Designing a minibinder against a bacterial DUF1858 domain-containing protein

The target is a bacterial DUF1858 domain-containing protein, represented by this sequence: MKQAIRSDMTLLDIVSAHEQTIETFHRYDEQAGVCLCCTALFDTVEAVASAYQLDLGALMVDLNQAASQA

The starting minibinder is: HNLSKKEREERRRLRKQAKGMLKKIKRYVKEVKNYPEEVRRLLKEILKHEDDPELQLELMEKVAEEFPDEEVVKLAYKFFRLHLLVVEMAQ

Here is the predicted structure of the unmutated complex.
């Protein structure tokens, strides 16, 4: 069983491998109050979730769902 | 003009995103160590072409072909692909 996306991957790693996830991150931009793919591109998903008070579990589910639709 | 206010705002946001991305990679190349000096030199050269993201990606593709196993090269290649995409979305 393959997991496409791990929480220790950077946003850059994720969006470059799965371009569909750009839209997923955009949905969280309003909650974060920043453009995640601009400001935090080289940060891990777990660091971003912690820094911007995002639900890491929910974000990981959304990212893996977007990636699995390829 | 015929562009909606929402469309103009989104394009302005994307242009700011592209500029912010360039600032991030410039800082990264400057501050991160343990790269082959030739790779650092090539990345700095690519970054001089800020107004030509298609050229930046083309040059980066050649660097990635020459240095396929360098982590900074893998990162930079992903970056310049995304940067061009964002610039195109902003048009």
């Amino acid at each position: 069983m393959k997991q496409a996306i791990r929480s220790d991957m950077t946003l850059l790693d994720i969006v470059s491998a799965h371009e569909q996830t750009i839209e997923t991150f955009h949905r969280y931009d309003e909650q974060a109050g920043v453009c995640l793919c601009c400001t935090a591109l080289f940060d891990t998903v777990e660091a971003v979730a912690s820094a911007y008070q995002l639900d890491l579990g929910a974000l990981m589910v959304d990212l893996n769902q977007a990636a699995s639709q390829a | 003009h015929n562009l909606s206010k929402k469309e103009r705002e989104e394009r302005r946001r994307l242009r700011k995103q592209a500029k912010g991305m360039l600032k991030k990679i410039k800082r990264y190349v400057k501050e991160v160590k343990n790269y082959p000096e030739e790779v650092r030199r090539l990345l700095k050269e690519i970054l001089k072409h800020e107004d030509d993201p298609e050229l930046q990606l083309e040059l980066m593709e050649k660097v990635a072909e020459e240095f396929p196993d360098e982590e900074v090269v893998k990162l930079a290649y992903k970056f310049f692909r995304l940067h061009l995409l964002v610039v195109e979305m902003a048009q």

Every structure and binding outcome here is a prediction from a modeled interface, not a measurement.

The first mutant alters the binder by L75→D, and its predicted grip on the target tightens. In helix 4, leucine rests against the target's L12 and F42. Aspartate gives up that packing and puts a negative charge near the target's D13, which would normally be unfavorable, so the contacts do not explain the gain. This becomes the best design so far.

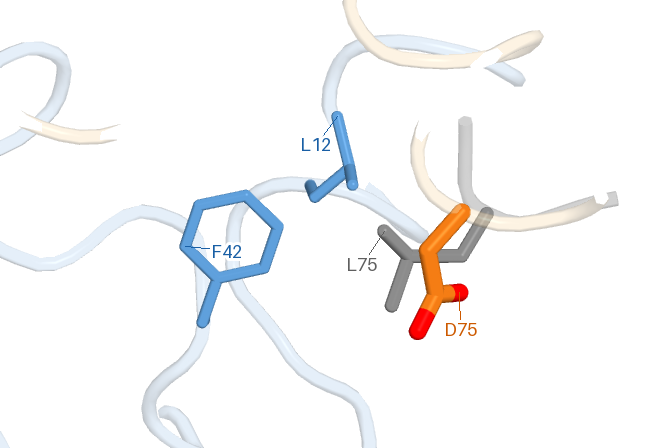
L75→D beside target L12 and F42, with the old side chain in gray, the new one in orange and target residues in blue. Dashes in these pictures mark polar contacts in a single prediction; the description keeps to bonds found in a majority of the models.

With V86→N in place, the binder is expected to bind far worse. This helix 4 valine only grazes the target's I22, yet with asparagine there is no reliable model of the complex. A polar amide may suit these surroundings poorly, or it may unsettle the helix. V86 stays.

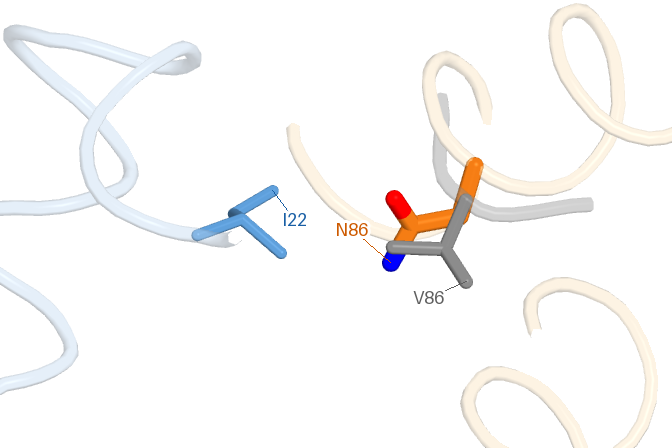
V86→N, shown with target I22.

The sequence containing D75→S is predicted to bind far more loosely. Serine removes the negative charge near the target's D13, but the binder no longer docks convincingly. Simply being small and polar is apparently not enough at position 75, and aspartate is kept.

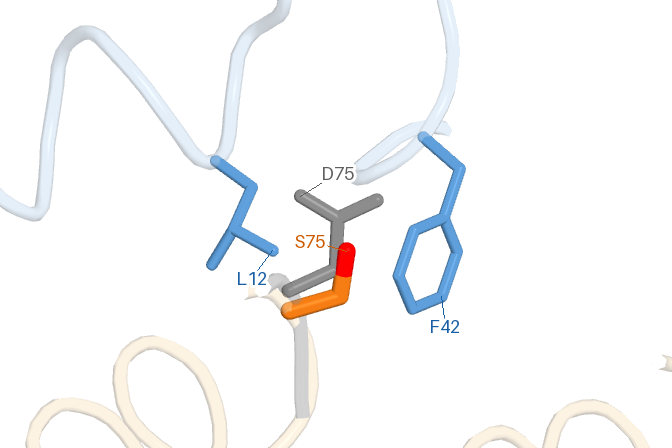
D75→S near target L12 and F42.

Substituting F79→Y in helix 4 greatly loosens the modeled grip. Phenylalanine lies against the target's L41, whereas the tyrosine mutant cannot be placed with confidence. The only addition is a hydroxyl, which may be hard to accommodate against a greasy surface without a hydrogen-bond partner. F79 remains.

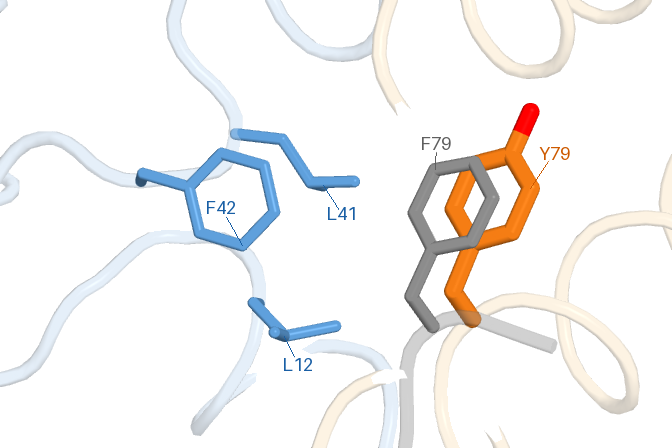
F79→Y with target L12, L41 and F42.

With Y28→W in helix 1, predicted binding is much worse. The tyrosine ring meets the target's F42, but tryptophan yields no dependable bound arrangement. Its larger ring system might be awkward to fit, though there are no trustworthy contacts to check that against. The substitution is dropped.

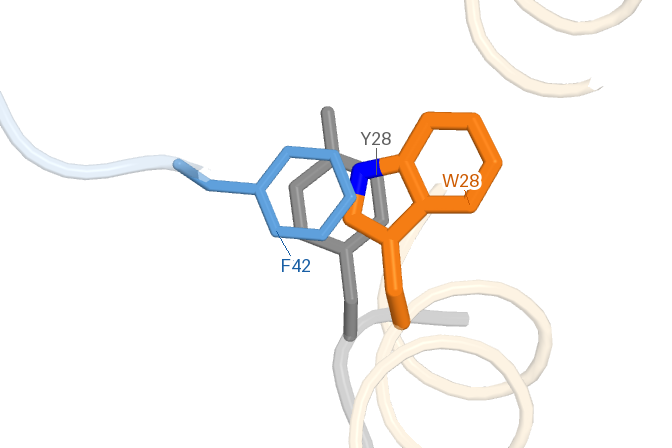
Y28→W next to target F42.

The mutant carrying F79→M is computed to bind far more weakly. Methionine is still hydrophobic, but it replaces the ring that meets the target's L41 with a flexible chain, and the binder's placement becomes uncertain. Together with the tyrosine result, this suggests a preference for a flat, wholly nonpolar ring, so F79 is again retained.

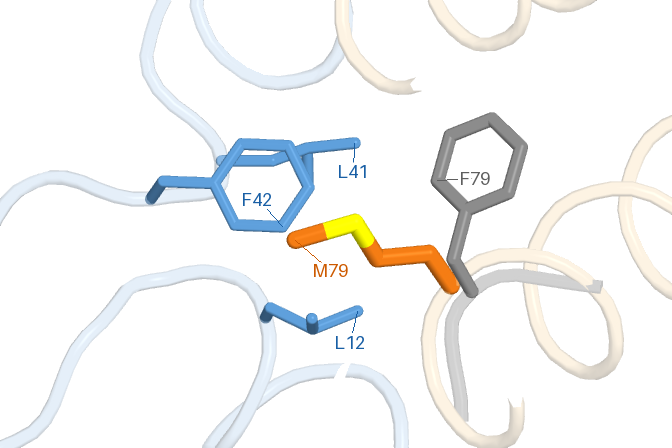
F79→M laid onto the earlier design's pose, with target L12, L41 and F42.

The binder is next altered by Y28→F, and its predicted hold weakens sharply. Phenylalanine preserves the ring that tyrosine sets against the target's F42, yet no convincing complex emerges. Tyrosine's contact is packing rather than a hydrogen bond, so the interface offers no clear reason for so large a loss. Y28 stays.

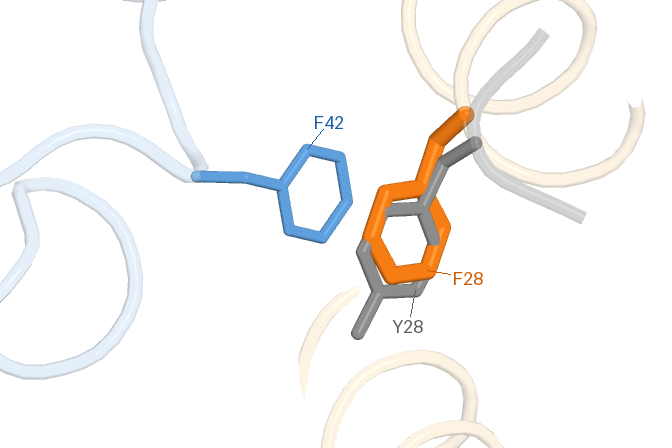
Y28→F alongside target F42.

With K24→Q in helix 1, the binder is expected to bind far better. Lysine hydrogen-bonds to the backbone of the target's T39 and touches T39 and F42. Glutamine instead hydrogen-bonds to the target backbone at C37, C38, A40 and L41, while nestling against C38, T39 and L41. A shorter, uncharged side chain plausibly settles more easily into this stretch, where a helix gives way to a loop.

Other contacts shift too. The binder's Q17 moves from target C35 to C37, its L82 moves from target I22 to L41, and its K78 leaves target S16. The best design so far now carries D75 and Q24.

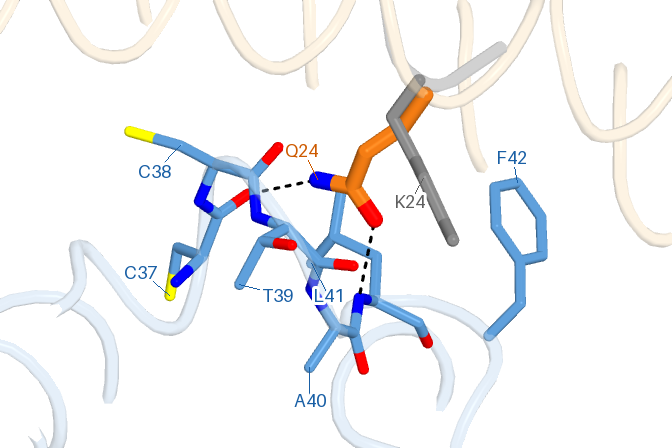
K24→Q with the target stretch from C37 to F42.

The sequence containing R27→K is predicted to bind about as tightly as before. Arginine in helix 1 only brushes the target's T39, and lysine makes no lasting contact. Exchanging one positive residue for another at the fringe of the interface seems to matter little, and R27 is kept.

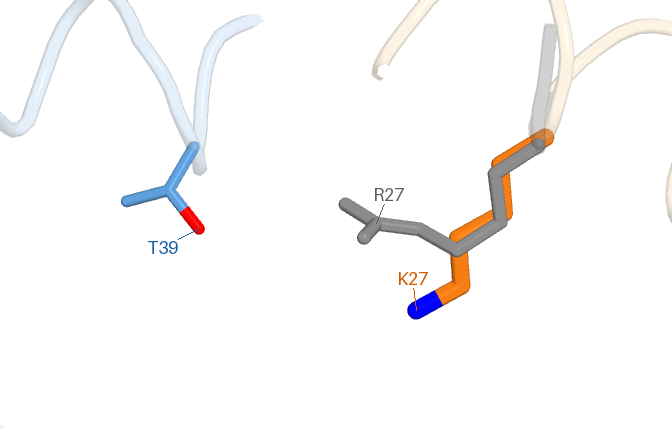
R27→K near target T39.

Making Y28→F in the design that carries Q24 leaves the modeled grip about as it was. Both rings sit against the target's F42, so the hydroxyl looks dispensable here. The same substitution is very costly alongside K24, which suggests that a better-anchored interface tolerates more change. The design keeps Y28.

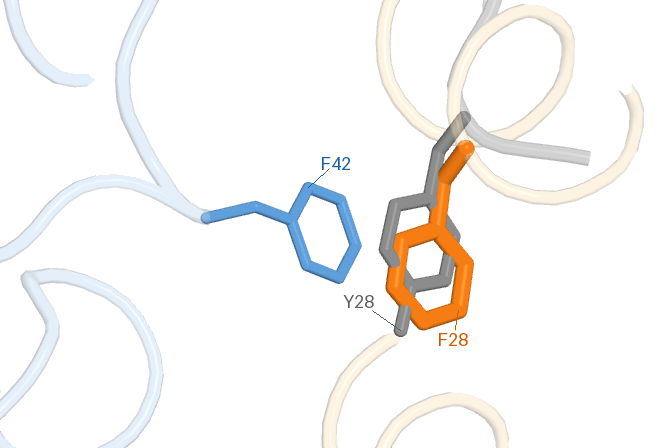
Y28→F and the target's F42.

With R13→Y and Y77→L introduced together, predicted binding improves. In helix 1, arginine forms a salt bridge with the target's E23 and both hydrogen-bonds to and leans on H26. Tyrosine trades those polar links for packing against target H26 and C35, while the binder's K16 takes over from Q17 in touching target C38.

Position 77, in helix 4, has no persistent target contact with either side chain. That makes Y13 the more obvious contributor, but the paired result cannot assign the credit. Both substitutions enter the best design so far.

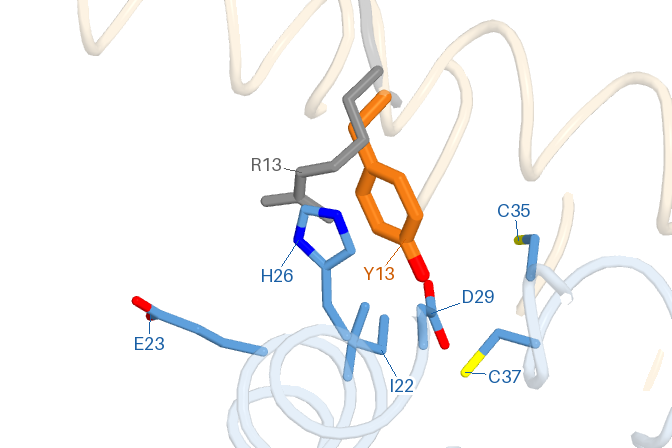
R13→Y among target residues including E23, H26 and C35.

The mutant containing L82→F is computed to bind more loosely. In helix 4, leucine touches the target's V15, while phenylalanine also reaches L12, I22 and L41. Elsewhere, binder Y13 gains a hydrogen bond to target D29 and binder M89 meets target I22, but binder Q24 loses target F42 and binder D75 moves away from target D13. The bulky ring may be shifting how the whole binder sits, offsetting its wider reach. L82 stays.

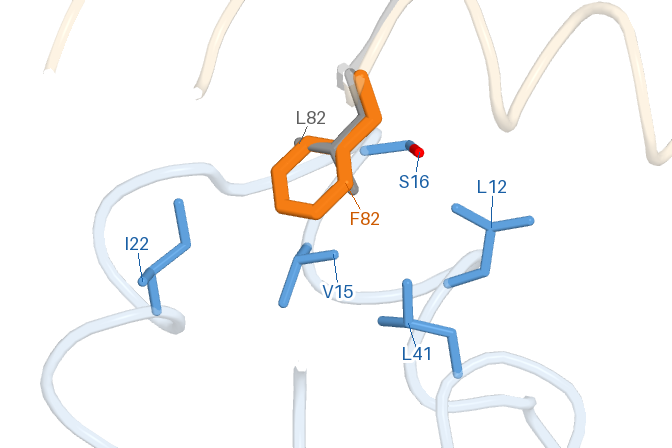
L82→F with target L12, V15, S16, I22 and L41.

Altering the binder by Y13→T greatly loosens its predicted grip. Tyrosine spans the target's H26 and C35, whereas threonine scarcely reaches H26, and the binder's K16 loses target C38. A short, branched side chain probably cannot cover this patch. Y13 is retained.

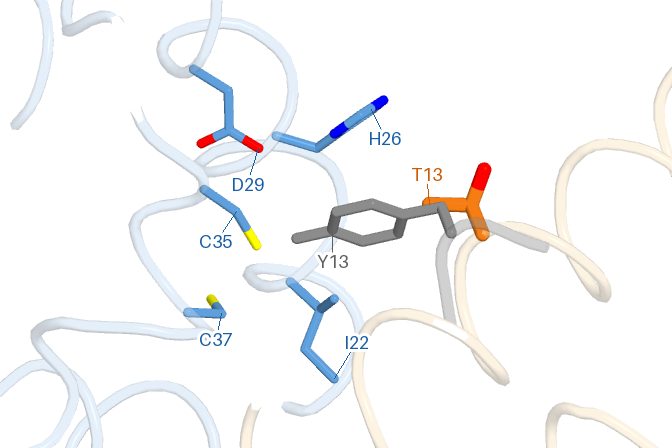
Y13→T among target residues including H26 and C35.

With M21→W in helix 1, the binder is expected to bind much worse. Methionine rests on the target's L41. Tryptophan keeps that contact, adds packing against target C37 and hydrogen-bonds to its backbone. Binder Y13 also gains a hydrogen bond to target D29, and binder Q17 replaces K16 at target C38. However, the binder's F79 comes off the target's F42. Making room for the large ring may disturb more valuable packing than it adds, and M21 remains.

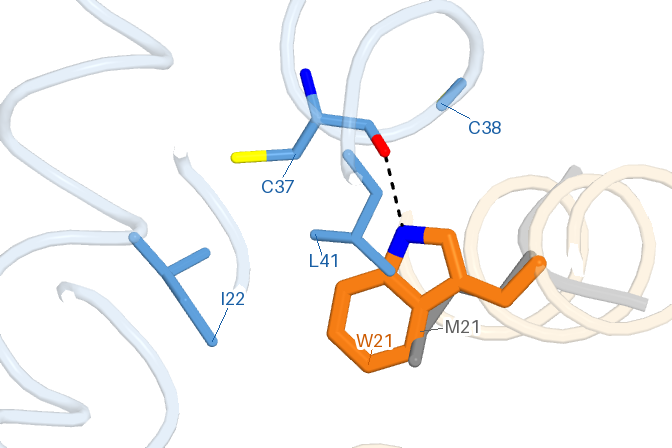
M21→W with target I22, C37, C38 and L41.

The sequence containing both Y13→R and K62→E is predicted to bind more weakly. Arginine restores the salt bridge to target E23 and the hydrogen bond to H26, but gives up C35. Binder Q24 loses target F42, and binder Q17 again replaces K16 at target C38. Position 62, in helix 3, makes no stable target contact before or after. The result fits a preference for tyrosine at 13, although the charge reversal at 62 could contribute. Neither substitution is kept.

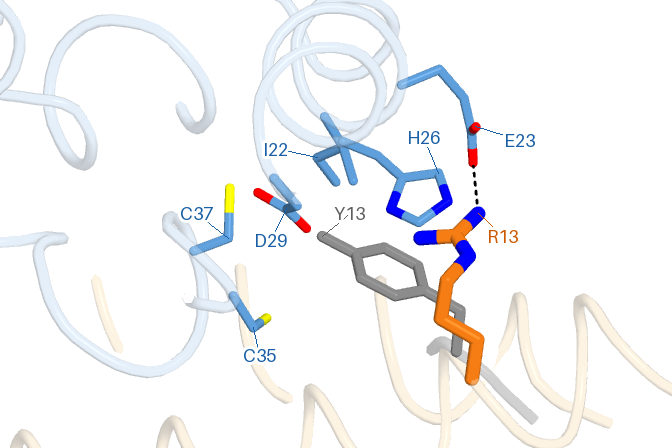
Y13→R among target residues including E23, H26 and C35.

Substituting Q17→M in helix 1 tightens the modeled grip. Glutamine touches the target's C37, and methionine holds that contact while extending to I22. A flexible, nonpolar chain is likely a better match than an amide for these hydrophobic neighbors. M17 joins the best design so far.

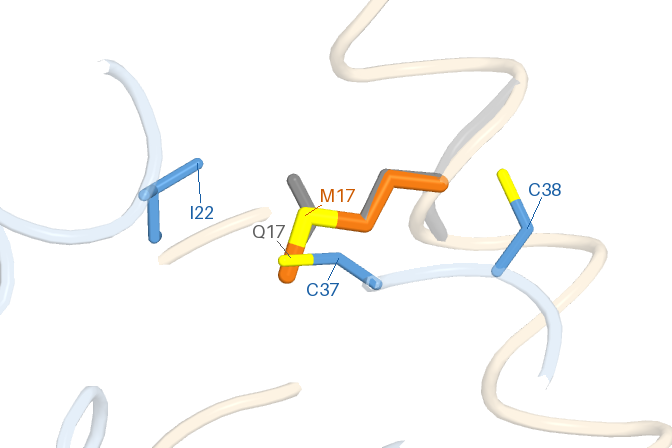
Q17→M with target I22, C37 and C38.

With Q24→L in place, expected binding is about the same. Leucine still lies against the target's T39, L41 and F42, but loses C38 and all of glutamine's hydrogen bonds to the target backbone. Binder K16 also leaves target C38, and binder D75 moves away from target D13. Those hydrogen bonds therefore seem replaceable, and the advantage over lysine may come largely from having a neutral side chain that fits. Q24 stays.

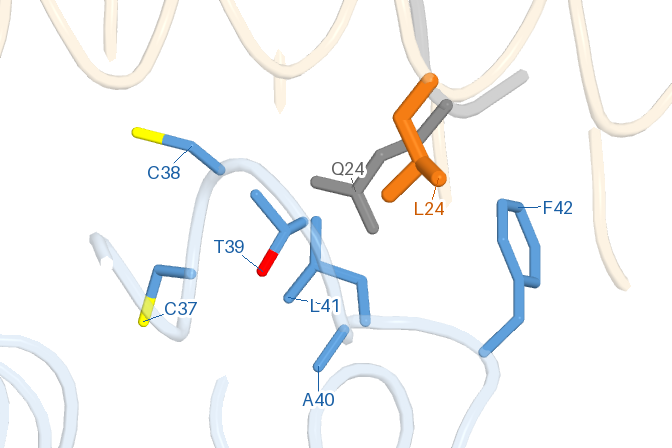
Q24→L with the target stretch from C37 to F42.

The mutant carrying L85→Y is predicted to bind with essentially unchanged strength. Either side chain at this helix 4 position rests against the target's E19. The larger ring finds no new partner, which may be why it adds nothing, and L85 is kept.

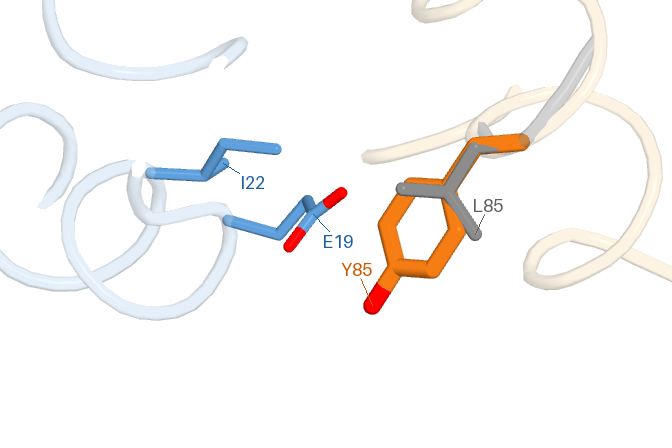
L85→Y beside target E19 and I22.

The best design overall combines R13→Y, Q17→M, K24→Q, L75→D and Y77→L, and is predicted to bind far better than the starting sequence: HNLSKKEREERRYLRKMAKGMLKQIKRYVKEVKNYPEEVRRLLKEILKHEDDPELQLELMEKVAEEFPDEEVVKDALKFFRLHLLVVEMAQ

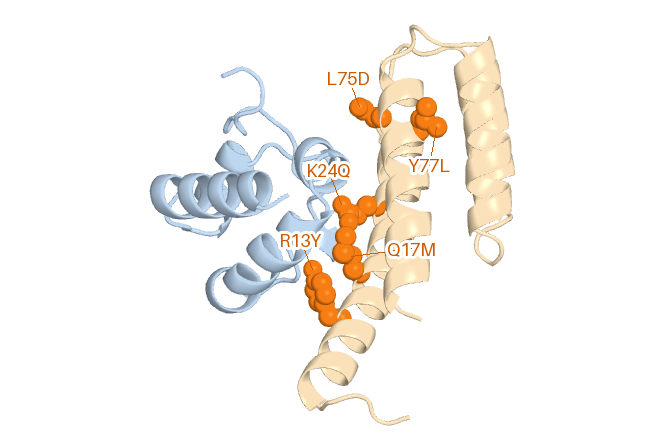
The whole final complex, with the target in pale blue, the binder in pale orange and side chains that differ from the start as orange spheres.

For this target, the predictions favor a binder whose helices 1 and 4 meet around the target's hydrophobic L41 and F42. Along helix 1, they favor tyrosine at 13 to cover target H26 and C35, methionine at 17 for target I22 and C37, and methionine at 21 for target L41. Position 24 does best with a neutral, medium-sized side chain, either glutamine or leucine. At 28, tyrosine suits target F42, and phenylalanine serves equally once Q24 is present.

Along helix 4, the models favor phenylalanine at 79 against target L12 and F42, and leucine at 82 against target V15. They also prefer aspartate at 75, for reasons the contacts leave open. The binder's K78 touches target L12 and forms a salt bridge with D13, though no mutant tests it. Binder positions 27 and 85 tolerate the alternatives tried.

The predictions argue against lysine at binder position 24, threonine at 13, serine at 75, asparagine at 86, and tyrosine or methionine at 79. They also discourage extra bulk at 21 and 82, and tryptophan at 28, at least alongside K24. A larger side chain can reach more of this target and still weaken predicted binding, so each new contact has to be weighed against what it displaces.